# Mutating a minibinder against a metallo-beta-lactamase domain

The surface this binder covered had two parts: a set of loops mixing aromatic and charged side chains, and a helical stretch where glutamates sat among nonpolar residues. It belonged to a metallo-beta-lactamase domain-containing protein from an unclassified Candidatus Micrarchaeota organism, and the sequence used may be just one domain.

Target sequence: MKTIKGADYPELSCNAYWLDGLAIDCGPLTHFPHEPELILLTHGHYDHCGGVRSRALLHEADWDVKWLNEQFRNFERPSQIGRLRKKNFEWVDWVLKVIETPGHTPGSVCFFDEEKRVLFSGDTLFADGFGRTDLNGGNPEKMAESLELVESLNWKTLYPGHGPAMHR

The 74-residue minibinder met this surface with its first and third helices.

Starting design: PSLATYLLGLRARREAGELWKDLLVDRPASSMEDMLERTRPYRQRYAGTEVEPQAQRDVATLAALVRRALERAQ

Structure prediction before any mutation:
Amino acid sequence: MKTIKGADYPELSCNAYWLDGLAIDCGPLTHFPHEPELILLTHGHYDHCGGVRSRALLHEADWDVKWLNEQFRNFERPSQIGRLRKKNFEWVDWVLKVIETPGHTPGSVCFFDEEKRVLFSGDTLFADGFGRTDLNGGNPEKMAESLELVESLNWKTLYPGHGPAMHR
Amino acid sequence: PSLATYLLGLRARREAGELWKDLLVDRPASSMEDMLERTRPYRQRYAGTEVEPQAQRDVATLAALVRRALERAQ
Repeated sequence: MKTIKGADYPELSCNAYWLDGLAIDCGPLTHFPHEPELILLTHGHYDHCGGVRSRALLHEADWDVKWLNEQFRNFERPSQIGRLRKKNFEWVDWVLKVIETPGHTPGSVCFFDEEKRVLFSGDTLFADGFGRTDLNGGNPEKMAESLELVESLNWKTLYPGHGPAMHR
Repeated sequence: PSLATYLLGLRARREAGELWKDLLVDRPASSMEDMLERTRPYRQRYAGTEVEPQAQRDVATLAALVRRALERAQ
């Protein structure tokens, strides 16, 4: 696995993760070793999906990408983004479960490998905080529920959408 | 937004994370009244600023977390 570290300015760039041809998130400034075969999106904000140029999957509740991002820019959903319908993705030695974690956005998800005990948390949980809920579709009550769910999962390493990894 | 507003927003987000750790982990809130008292400086600092909507939603998330934690403890 390779971490493609985002810039120090949240909302302008994100962390992306490279799993041997599978990518988790793809911001406008993200540079992968080569074109990903598949991109799994944690949510529909521009800094996480604005660089998509190959097949990507997004939870249906985030389908109105333009509305989710209208406070920052006029951004249409890239045509390469399809709906995330599967609950599991097997890729090389990764087995990623889709965990629905609404709150930051309505379609926010985490990707969890139970065997490796690795969680890709997007903008739900960070090493030093939790995702904001004041943008379009944000929901504080759902965020609290999602944070409790994430805390209950048996991960030992968390790879967030921004900031450093967290180990417990 | 202006650079000053952007930096104020980043400060508020960091402070919300510190409150989260304090209220839920280091010194768990004993009641909703305790949570309200301990978030008062944060709420007052950002009231009337351009980042107040963000800060209000951060407090709402913290309040929901504390309420749920108190309910589990009963």

All structures were generated by a model, and every effect on binding was computed from them rather than measured. Each round tested a mutation on the reference, meaning the best design up to that point.

## Round 1: R68E

The binder's Arg68, on helix 3, lay against the target's Glu145 and Glu148 and formed a salt bridge with the latter. With glutamate there, predicted affinity fell sharply. The variant could not be placed reliably on the target, probably because the mutation removed an attraction and pushed a negative charge toward an acidic patch.

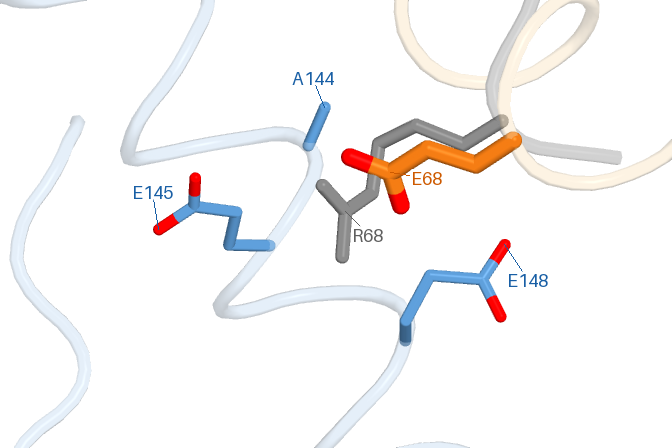
R68E beside the target's Ala144, Glu145 and Glu148, with the old side chain in gray, the new one in orange and target residues in blue. These views use one predicted model apiece and draw its polar contacts as dashes; some don't hold up in repeat predictions, and the text doesn't count them.

## Round 2: W20S

Trp20, on binder helix 1, rested on the target's Leu125, Gly129 and Phe130. Serine was predicted to diminish binding greatly, and no trustworthy binding position emerged. Such a small polar side chain presumably could not cover the nonpolar surface that the indole ring had buried.

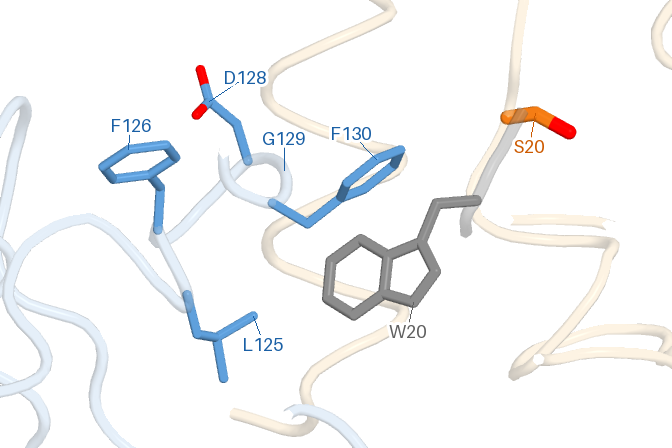
W20S laid onto the earlier design's pose, near the target's Leu125, Phe126, Asp128, Gly129 and Phe130.

## Round 3: Y6R

Near the start of helix 1, the binder's Tyr6 leaned on the target's Tyr9. The arginine variant underperformed in silico. Arg6 still reached Tyr9, so the contacts alone did not explain the drop, though an aromatic ring may make a better partner than a flexible, charged chain.

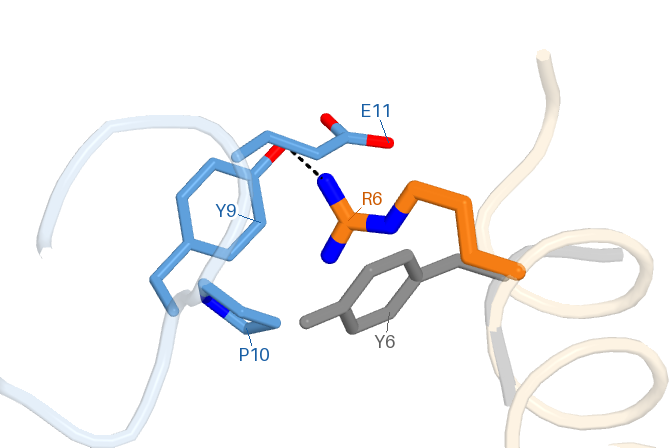
Y6R near the target's Tyr9, Pro10 and Glu11.

## Round 4: L65I

Leu65 of helix 3 touched the target's Ala144 and Leu147. Predicted affinity held about level with isoleucine, and the reference stayed as it was. Ile65 kept the same partners while a few contacts shifted elsewhere, suggesting that either shape of hydrophobic side chain fitted here.

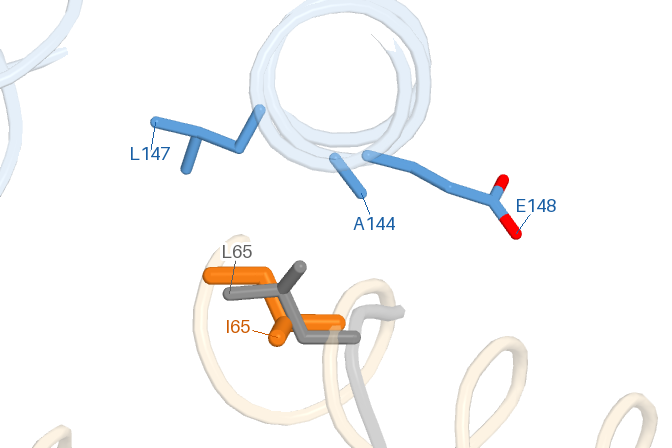
L65I near the target's Ala144, Leu147 and Glu148.

## Round 5: A64G

The binder's neighboring Ala64 sat against the target's Glu141. The glycine variant was predicted to bind more weakly. Gly64 only grazed the target's Ala144, and despite new contacts elsewhere, the salt bridge from binder Arg67 to Glu141 disappeared. Alanine's methyl group probably filled a small space and helped steady the helix.

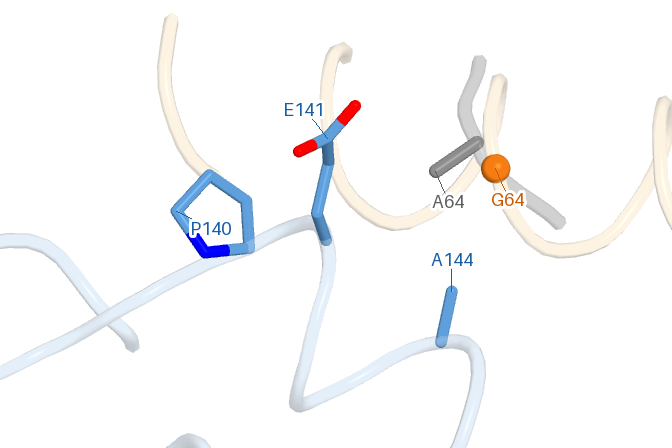
A64G near the target's Pro140, Glu141 and Ala144.

## Round 6: A69G

Ala69, also on helix 3, made only glancing contact with the target's Glu148. Glycine left predicted binding essentially unchanged and was not kept. Gly69 was just as peripheral, so there was probably little to lose, and a new hydrogen bond from binder Lys21 to the backbone of target Ala127 brought no evident benefit.

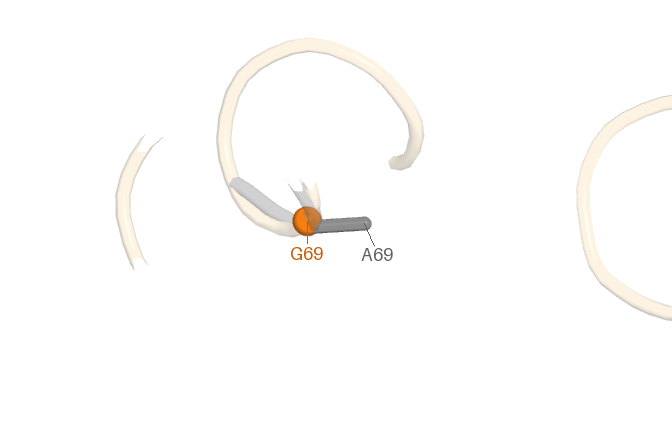
A close-up of A69G, with no target residue near enough to be drawn.

## Round 7: R13G

On helix 1, the binder's Arg13 hydrogen-bonded to the backbone of target Phe130 and lay alongside target Arg132. The glycine variant outperformed the reference in silico and replaced it, so R13G was carried forward.

Gly13 itself hardly reached the target, just brushing Asp128. However, binder Arg14 gained a salt bridge to Asp128, and binder Pro1 and Leu3 met the target's Phe72 and Tyr9, respectively, while Trp20 lost touch with Gly129. Removing a bulky positive side chain from beside Arg132 may have eased repulsion and let the helix settle differently, outweighing the lost hydrogen bond.

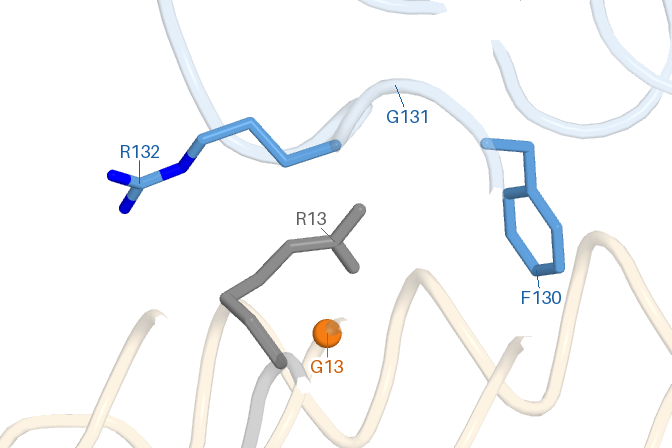
R13G near the target's Phe130, Gly131 and Arg132.

## Round 8: R68M

In the new reference, binder Arg68 still touched the target's Glu145 and paired with Glu148. Methionine lowered predicted affinity. Met68 lay against Ala144, Glu145 and Glu148 but could form no salt bridge. Together with R68E, this suggested that the positive charge mattered: removing it was costly, and reversing it appeared costlier still.

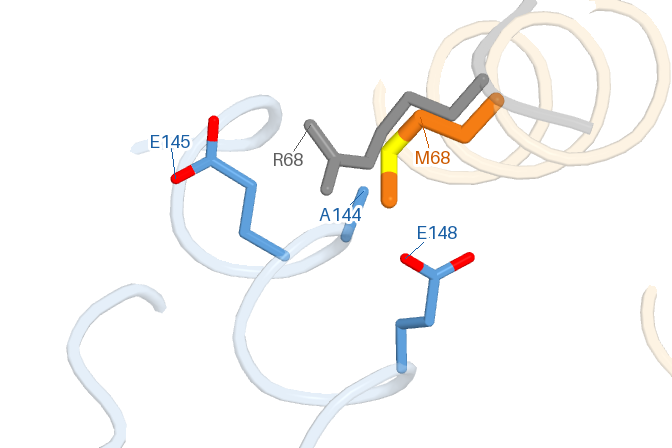
R68M near the target's Ala144, Glu145 and Glu148.

## Round 9: D58L

Asp58, on binder helix 3, sat against the target's Phe130. The leucine variant was predicted to bind far more weakly. Leu58 still touched Phe130, and binder Tyr6 even gained a hydrogen bond to the backbone of target Asp8, so the contacts left the loss unexplained. One possibility is that aspartate's charge suited the nearby target Arg132.

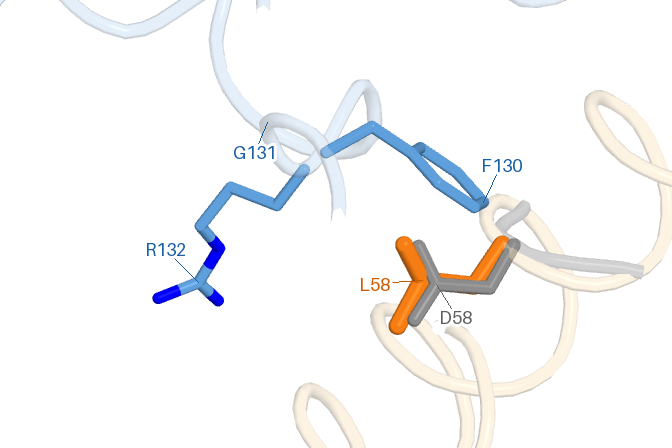
D58L near the target's Phe130, Gly131 and Arg132.

## Round 10: R14Q

The binder's Arg14 lay against the target's Asp128 and held it in a salt bridge. Glutamine was predicted to diminish binding. Gln14 scarcely reached the aspartate, probably because a shorter, neutral side chain had little to draw it there.

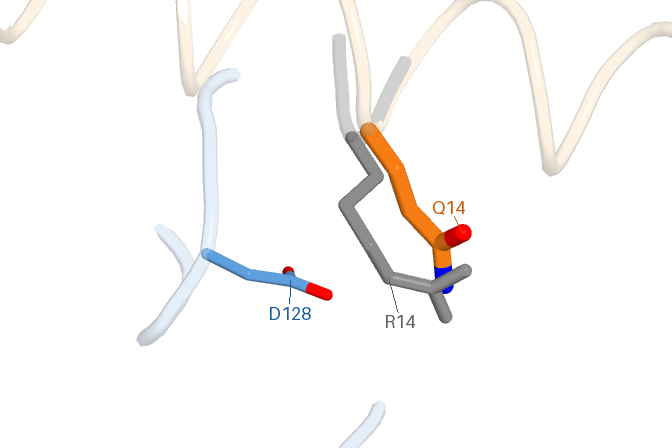
R14Q beside the target's Asp128.

## Round 11: A64L

This mutation enlarged binder Ala64, which rested on the target's Glu141. Predicted affinity fell steeply. Leu64 touched both Pro140 and Glu141, but the binder lost contacts from Leu3 to Tyr9, Ala16 to Phe130 and Arg68 to Glu145. The extra bulk may have propped the binder away from the surface. With glycine also unfavorable, alanine seemed the best fit for a tight space.

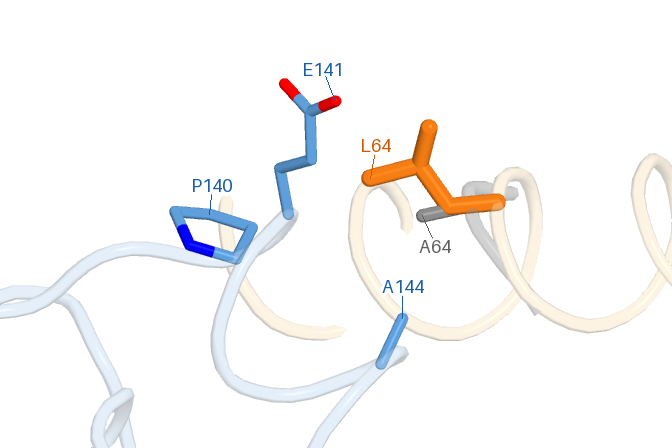
A64L near the target's Pro140, Glu141 and Ala144.

## Round 12: L65K

Binder Leu65 now contacted the target's Ala144, Leu147 and Glu148. Lysine underperformed by a wide margin in silico, leaving the binder's placement uncertain. Since isoleucine had been tolerated, the likely problem was burying a charge against the nonpolar Ala144 and Leu147, even with a glutamate close by.

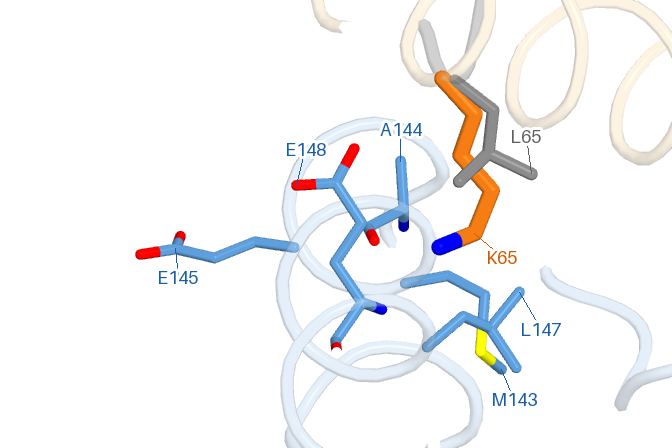
L65K laid onto the earlier design's pose, near the target's Met143, Ala144, Glu145, Leu147 and Glu148.

## Round 13: T61V

Thr61, on binder helix 3, nestled against the target's Phe130 and Met143. Valine was predicted to boost binding, and T61V joined R13G in the reference.

Val61 kept those partners and added Pro140, although binder Pro1 let go of target Phe72. Valine has nearly threonine's shape, with a methyl replacing the hydroxyl, which probably suited these hydrophobic surroundings. Threonine's hydrogen bond to target Thr133, present in the starting design, had already been absent before this round.

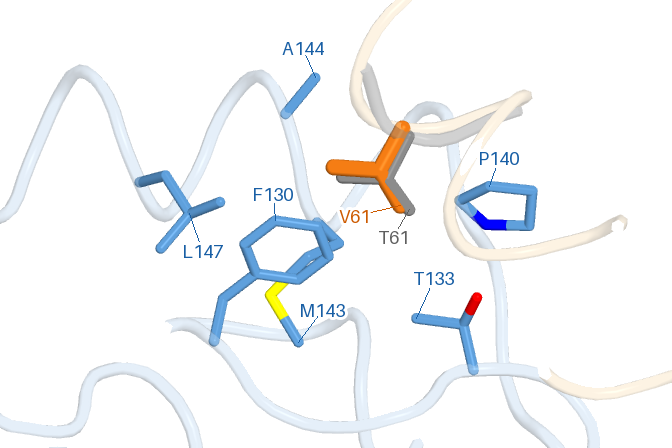
T61V among the target's Phe130, Thr133, Pro140, Met143, Ala144 and Leu147.

## Round 14: R14K

The binder's Arg14 was still salt-bridged to the target's Asp128. With lysine, predicted affinity barely moved, and arginine stayed. Lys14 touched Asp128 without a defined salt bridge. Set beside R14Q, this suggested that a positive charge near the aspartate mattered more than the exact pairing geometry.

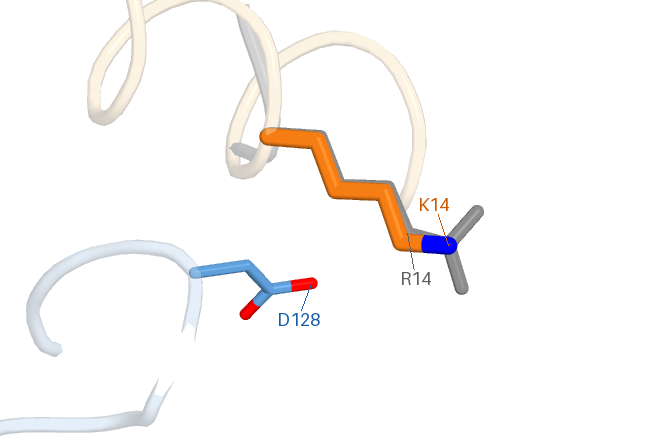
R14K beside the target's Asp128.

## Round 15: K21M

Lys21, on binder helix 1, had no consistent contact with the target. The methionine variant was predicted to bind much more weakly. Met21 found no steady partner either. Farther away, binder Tyr6 gained contact with target Pro10, while binder Leu3 lost both its packing and its backbone hydrogen bond with target Tyr9. The effect may have been indirect, as local contacts did not account for it.

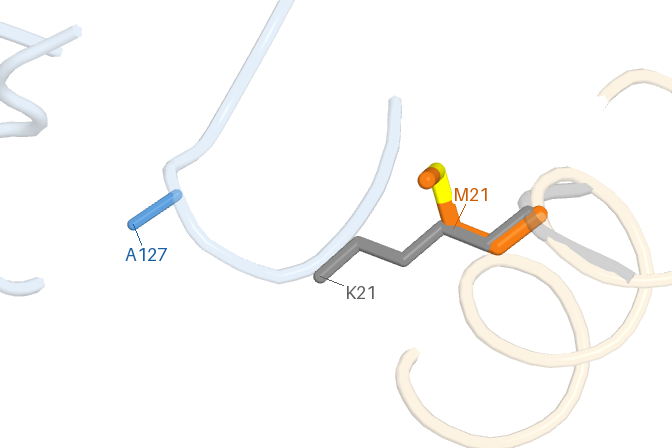
K21M near the target's Ala127.

## The resulting design: R13G+T61V

The best design carried R13G+T61V. It far outperformed the starting design in silico, and its interface was predicted with confidence.

Final design: PSLATYLLGLRAGREAGELWKDLLVDRPASSMEDMLERTRPYRQRYAGTEVEPQAQRDVAVLAALVRRALERAQ

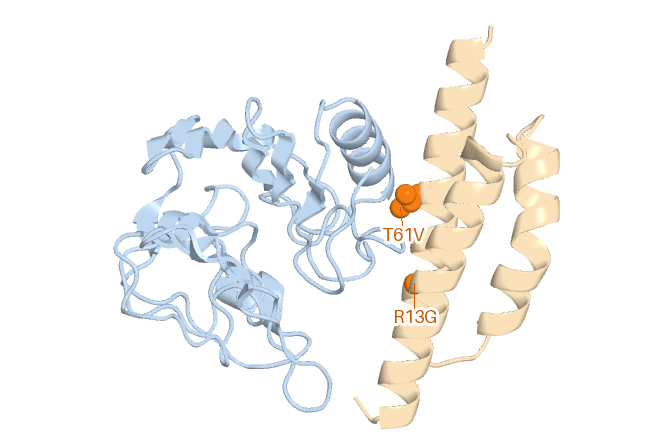
The whole final complex, with the target in pale blue, the binder in pale orange and the side chains that differ from the start as orange spheres.

## What this target wants from a binder

The predictions favored a hydrophobic center around the target's Phe130, which was touched by binder Ala16, Trp20, Val61 and Leu62. They favored a large aromatic at binder position 20, valine over threonine at 61, and leucine or isoleucine at 65, facing target Ala144. Alanine suited position 64, and tyrosine was preferred to arginine at 6, beside target Tyr9.

Around that center, the predictions favored positive charges facing the target's acids: arginine or lysine at binder position 14 for Asp128, and arginine at 68 for Glu145 and Glu148. Binder Arg67 and Arg72 also formed salt bridges, and Gln54 and Arg57 covered the target's loop around Asp134, though none of these was mutated.

The predictions argued against a neutral or acidic residue at binder position 68, a charge at 65, bulk or glycine at 64, and a small polar residue at 20. At 13, beside the target's Arg132, they preferred glycine to arginine. They also favored keeping binder Asp58 and Lys21, whose hydrophobic replacements were costly for reasons the contacts did not reveal.